The target is a transcriptional regulator from Gammaproteobacteria.

Target sequence: MTDKKQLTEMDNAPKLWFTSGELAAIGKEKADDPTRYPEYKEMDIPTTAKGVRVRLESITALHPHFRKKNPNKRGDLYHIDAFKVILNTDEKELIKQNTLSSESADLNLLLEIYKSLSVEKRKVLLKNALTMKQEELD

Starting minibinder: SPSEEEAEEAAFLQVEADILMARMLKLLMIPSRPSNMALYRAQRRISRMLLDVFRRQGDEEMARVVARFLRKVERRINA

All structures and binding changes here are computational predictions, and none has been checked by measurement.

## Round 1

Problem: Is E9D+I19Y+R68E a good or bad idea for binding?

Solution: Neither, really. Predicted binding holds steady, so the starting design remains the parent, our best so far. On binder helix 1, the shorter Asp9 loses target Leu16, and Tyr19 only grazes target Leu62 and His63, where isoleucine rested against His63 and Val85. On helix 3, position 68 touches target Gln134 with either charge.

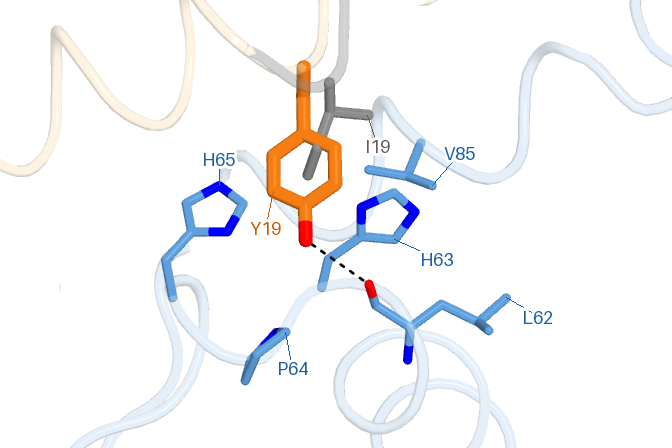
I19Y beside target Leu62, His63 and Val85, with the old side chain gray, the new one orange and target residues blue. Throughout, dashed lines are the polar contacts of just the one model drawn; some don't hold up in repeat predictions, and the text doesn't count them.

## Round 2

Problem: Would D18Y+I46A+M62I count as affinity-maturing?

Solution: No, predicted affinity stays flat. On binder helix 1, Tyr18 trades aspartate's salt bridge with target Arg122 for packing against Arg122 and Tyr114, keeping its backbone hydrogen bond to the latter. Binder Ala46 loses target Glu91, and Ile62 falls short of target Leu126. Binder Phe54 picks up that leucine, perhaps compensating.

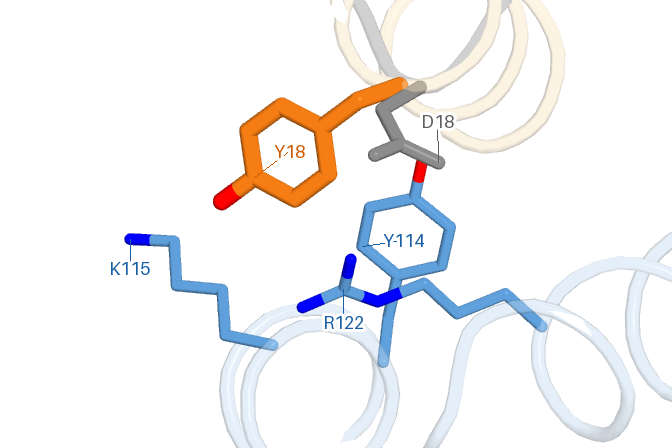
D18Y with target Tyr114, Lys115 and Arg122.

## Round 3

Problem: How does R23Y+A42L+R45Q affect binding?

Solution: The prediction is neutral. Binder Tyr23 replaces arginine's salt bridge to target Glu91 with a hydrogen bond and loses the bond to the target's Val85 backbone. On binder helix 2, Leu42 reaches target Glu91, while Gln45 hydrogen-bonds to target Asn88 and the Ile86 backbone. Gains and losses may cancel.

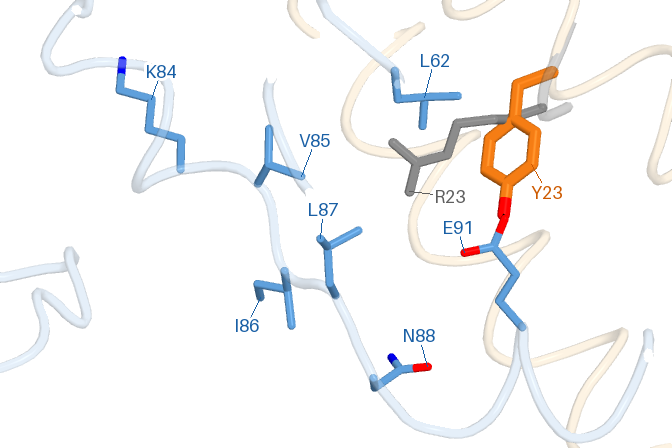
R23Y with target Leu62, Val85, Leu87 and Glu91.

## Round 4

Problem: Will the target be bound less tightly after A42V?

Solution: No, about equally tightly in the model. Binder Ala42 only brushed target Leu94, whereas the larger valine meets Asp90, Glu91 and Leu94. Meanwhile, binder Ile46 loses target Glu91. A hydrophobic side chain may have little to gain beside two acids.

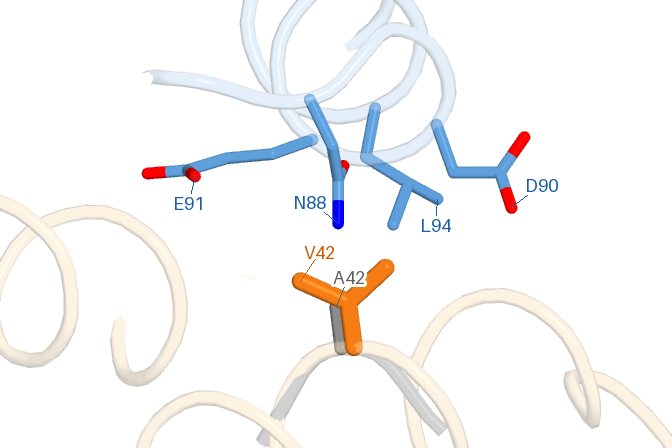
A42V with target Asp90, Glu91 and Leu94.

## Round 5

Problem: We need a binder at least as good as the parent. Does E16L+A38R+M49L clear that bar?

Solution: Yes, it is predicted to surpass it, and it becomes the parent. On binder helix 1, Glu16 formed a salt bridge with target Lys84 but sat close to the like-charged Asp81. Leucine keeps contact with both, giving up the bridge and removing the repulsion.

On helix 2, Ala38 hardly reached the target. Arg38 lies along target Asp90, Glu93 and Leu94 and forms a salt bridge with Asp90, as binder Arg41 now does too. Binder Leu49 retains methionine's contact with target Lys84. Better charge matching is a plausible explanation, though no single mutation can take the credit.

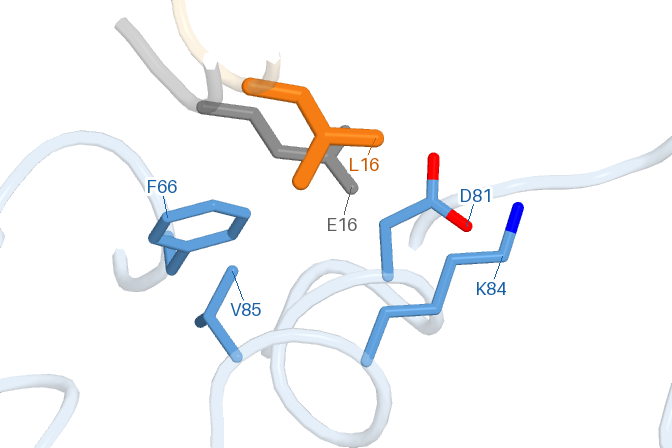
E16L with target Phe66, Asp81, Lys84 and Val85.

## Round 6

Problem: L25E: good idea or bad idea?

Solution: Bad idea, as predicted binding drops sharply. Binder Leu25, on helix 1, rests against target Tyr114. Glutamate keeps that contact and even hydrogen-bonds to the target's Leu126 backbone, but it brings a charge into a hydrophobic patch. Stripping water from the carboxylate probably costs far more than the bond repays.

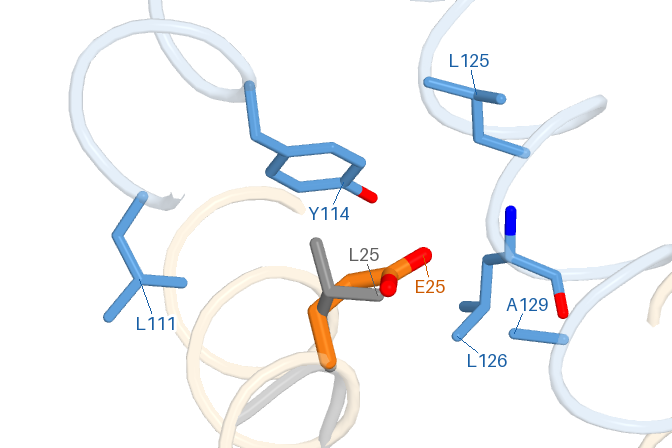
L25E with target Tyr114, Leu125 and Leu126, the old binder overlaid on the new pose.

## Round 7

Problem: Does V15Q+M62I+V73R mature affinity?

Solution: No, computed affinity stays level. Binder Gln15 touches target His65 as valine did. On helix 3, Ile62 again keeps target Lys123 and Lys127 but loses Leu126. Binder Arg73 gains a firmer contact with target Leu137 while binder Phe69 and Lys72 lose theirs, which looks like a simple exchange.

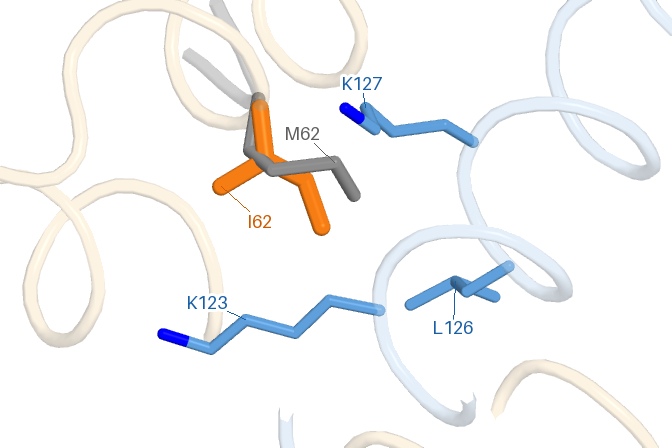
M62I with target Lys123, Leu126 and Lys127.

## Round 8

Problem: How would you characterise the effect of F12E?

Solution: Neutral, with predicted binding essentially unaltered. Near the start of binder helix 1, Phe12 lies against target His65, Phe66 and His79. Glutamate keeps only His65. The ring's packing therefore seems dispensable, although new contacts elsewhere, such as binder Ala22 with target Tyr114, may offset its loss.

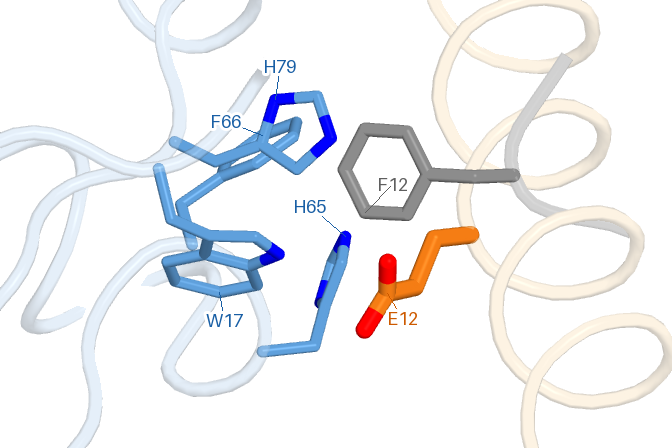
F12E with target Trp17, His65, Phe66 and His79.

## Round 9

Problem: Does E6K loosen the binder's grip?

Solution: No, the modelled grip is about the same. Neither glutamate nor lysine at this early position in binder helix 1 makes lasting contact with the target, so reversing the charge probably has little to act on.

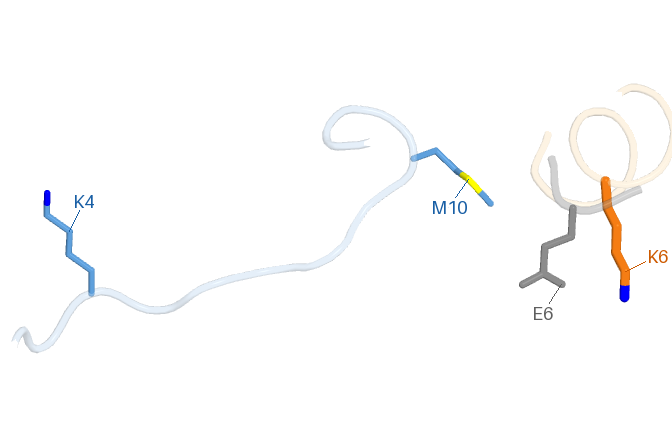
E6K with target Lys4 and Met10.

## Round 10

Problem: Is S32M+R41Y+R68N at least as good as the parent?

Solution: Yes, it is predicted to match it, and the parent stays. In the binder loop after helix 1, Met32 swaps serine's hydrogen bonds to target Lys133 and Glu136 for packing against those residues and Leu137. Binder Asn68 hydrogen-bonds to target Gln134. Binder Tyr41 loses arginine's salt bridge to target Asp90, suggesting that this bridge is not essential.

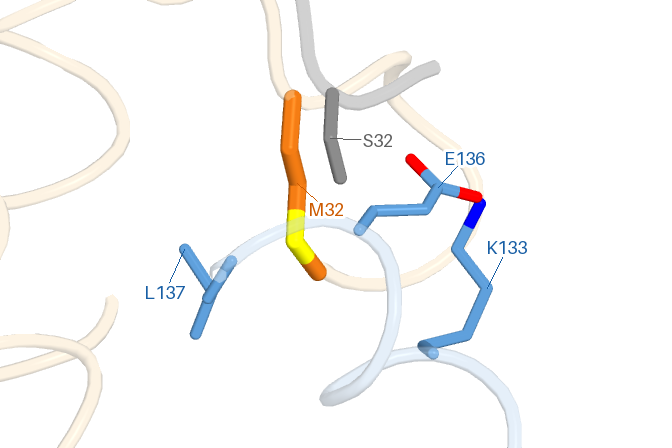
S32M with target Lys133, Glu136 and Leu137.

## Round 11

Problem: Is D18W+R41K+A42K a good move or a bad one?

Solution: A bad one, with a steep fall in predicted binding. Binder Trp18 lies against target Tyr114 and Arg122 but cannot form aspartate's salt bridge, and neither new lysine on helix 2 holds on to the target. The pose shifts, separating binder Phe12 from target His65 and His79. Since tyrosine was tolerated at 18, the lost bridge seems an incomplete explanation. Tryptophan's bulk or the lysines may contribute.

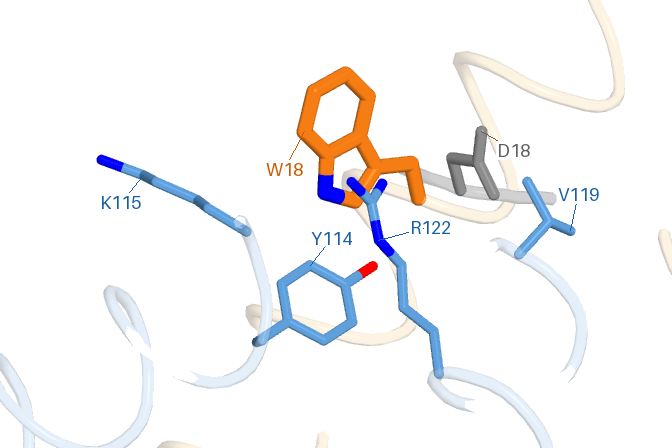
D18W with target Tyr114, Val119 and Arg122.

## Round 12

Problem: Would E6T be considered affinity-maturing?

Solution: No, affinity is expected to stay flat. Like glutamate and lysine, threonine at binder position 6 finds no stable partner on the target. The position appears to lie outside the working interface.

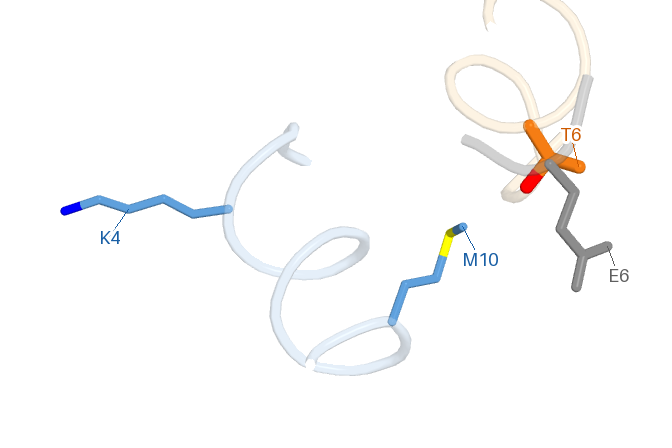
E6T with target Lys4 and Met10.

## Round 13

Problem: What does D18L do to binding?

Solution: The prediction is strongly unfavourable. Binder Leu18 abandons the salt bridge with target Arg122 and settles against Leu111 and Tyr114. The pose shifts, and binder Phe12 and Ile19 lose their target histidine contacts.

This time position 18 alone is responsible. Aspartate may help hold helix 1 in place. Tyrosine, tolerated alongside other mutations in the starting design, stayed against target Arg122 and has a polar tip, so it may substitute in a way leucine cannot.

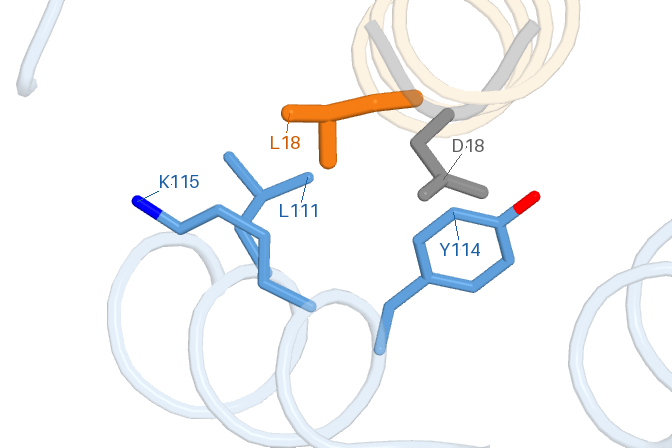
D18L with target Leu111, Tyr114 and Lys115, the old binder overlaid on the new pose.

## Round 14

Problem: Will the target be held less tightly after F12Y?

Solution: No, the model has it held about equally tightly. With its added hydroxyl, binder Tyr12 keeps target His79 but loses His65 and Phe66. As with glutamate, reduced packing here seems to cost little.

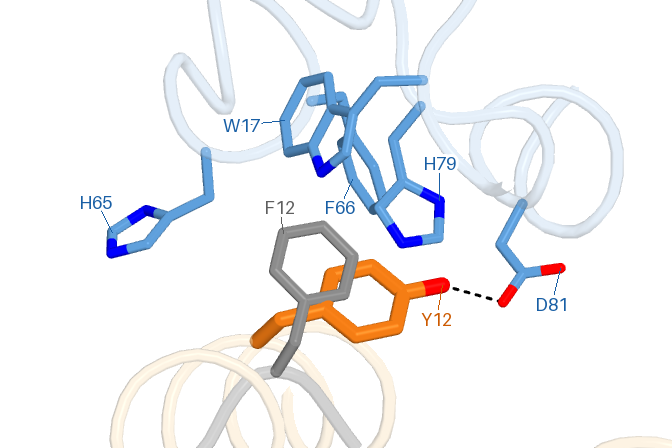
F12Y with target His65, Phe66 and His79.

## Round 15

Problem: Does L20G keep up with the parent?

Solution: Yes, the two are level in predicted binding. Binder Leu20 has no persistent target contact in this parent, and neither does glycine. Glycine tends to destabilise helices, but no net penalty shows here, and the parent keeps its leucine.

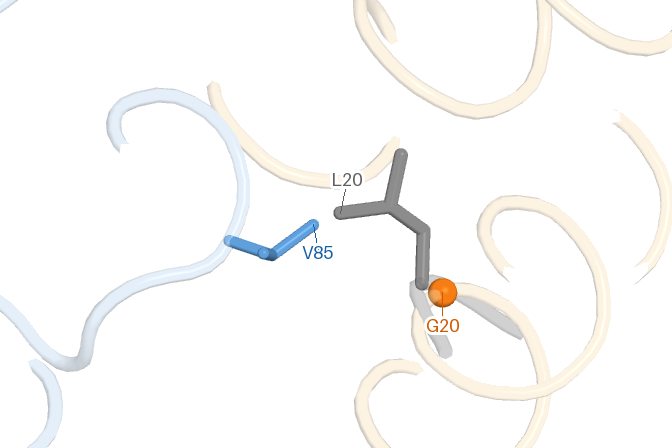
L20G with target Val85.

## Round 16

Problem: Good idea or bad idea: F12R?

Solution: Good idea. Predicted affinity rises, and this variant becomes the parent. Binder Arg12 preserves phenylalanine's contacts with target His65, Phe66 and His79, and adds hydrogen bonds to His79 and the His65 backbone. Nearby, binder Glu8 and Ala11 also engage target His65.

Arginine's long chain can pack while its tip donates hydrogen bonds. That combination probably explains the gain, since glutamate and tyrosine each lost packing and made no such bonds.

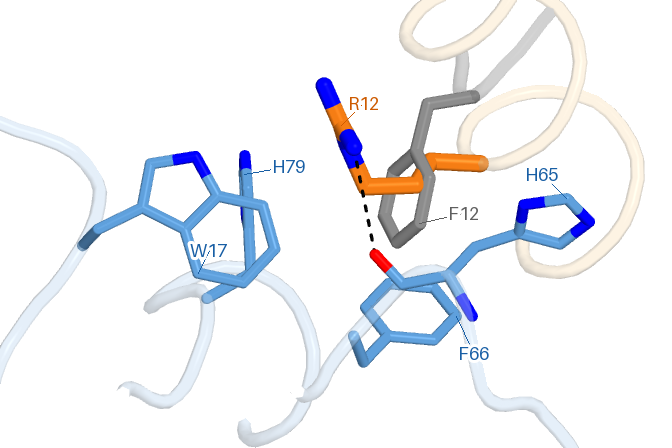
F12R with target His65, Phe66 and His79.

## Round 17

Problem: Is V15L+E61S+M62V an affinity-maturing change?

Solution: No, modelled affinity hardly moves. Binder Leu15 touches target His65 in place of His63 and Phe66. On helix 3, Ser61 replaces a salt bridge to target Lys127 with a hydrogen bond, and the shorter Val62 keeps only Lys127 among methionine's partners. Smaller hydrophobic residues seem acceptable at 62.

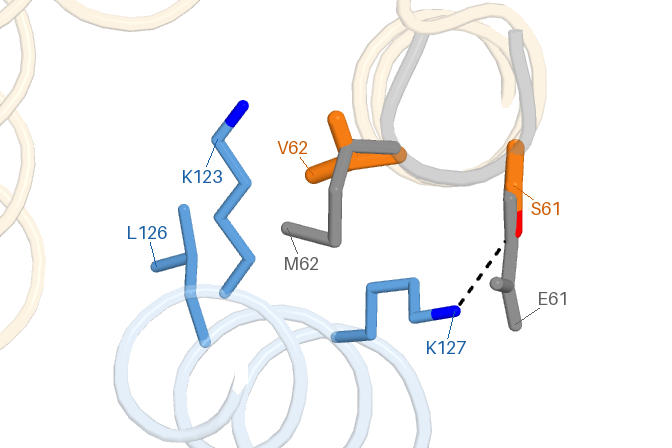
M62V and E61S with target Lys123, Leu126 and Lys127.

## Round 18

Problem: What is the effect of M62R+F69E+K72N?

Solution: Predicted binding suffers badly, and the variant cannot be placed reliably on the target, so its contacts are unknown. All three mutations fall on binder helix 3. In the parent, Met62 lies against target Lys123, Leu126 and Lys127, Phe69 covers target Leu130, Lys133, Gln134 and Leu137, and Lys72 pairs with target Asp138. Charging two hydrophobic positions while removing a salt bridge plausibly undoes this face, though the blame cannot be divided.

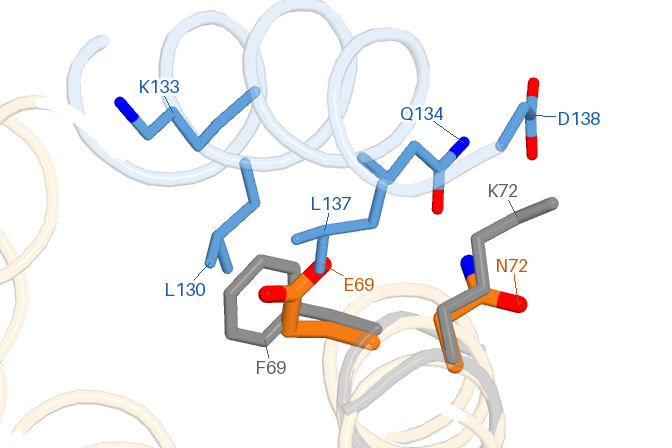
F69E and K72N with target Leu130, Gln134, Leu137 and Asp138, the variant overlaid on the parent's pose.

## Round 19

Problem: Is the target bound less tightly after L28V+A42R+M62D?

Solution: Yes, less tightly, according to the prediction. Near the end of binder helix 1, Val28 keeps target Lys133 but loses leucine's reach to Ala129 and Leu130. Binder Asp62 retains only target Lys123, while Arg42 touches target Leu94 without pairing with the nearby acids. Thinner hydrophobic coverage is a likely cause, but no mutation is tested alone.

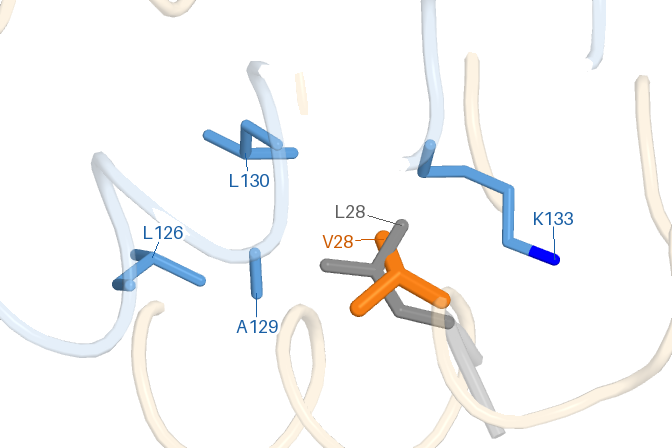
L28V with target Ala129, Leu130 and Lys133.

## What this target wants

The best design comes from round 16 and carries F12R+E16L+A38R+M49L. It has a confidently modelled interface and is predicted to bind far better than the starting design.

Final sequence: SPSEEEAEEAARLQVLADILMARMLKLLMIPSRPSNMRLYRAQRRISRLLLDVFRRQGDEEMARVVARFLRKVERRINA

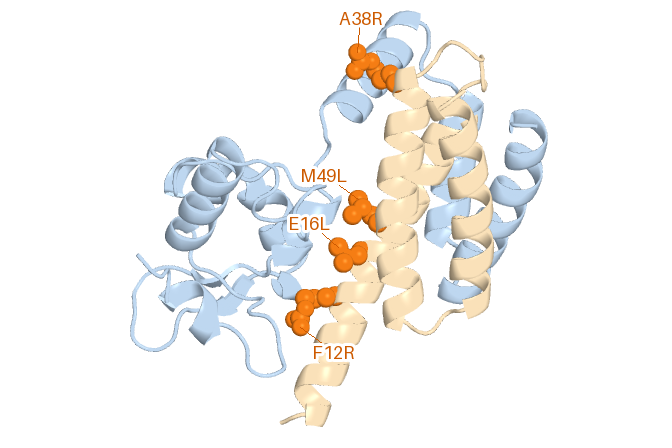
The final complex, with the target pale blue, the binder pale orange and side chains that differ from the start as orange spheres.

The predictions favour a hydrophobic face against the target's Tyr114, Leu126 and Leu130, supplied by binder Met21, Met24, Leu25, Leu28, Met62 and Phe69. Position 25 gives the clearest evidence against adding charge there. Position 62 accepts isoleucine or valine, while charged replacements appear only in variants predicted to be weaker.

Around that face, they favour well-matched polar groups: binder Asp18 opposite target Arg122, and binder Arg12 packing and hydrogen-bonding at target His65 and His79. Leucines at binder positions 16 and 49, beside target Lys84, and Arg38 opposite target Asp90 are supported as a set.

The changes to avoid, by these predictions, are glutamate at binder position 25, leucine at 18, and combinations that strip hydrophobic contacts from 28, 62 and 69. Tryptophan at 18 and positive charges at 42 are also suspect, though neither is tested alone. Binder position 6 tolerates both replacements tried, and extra packing at 42 brings no predicted gain.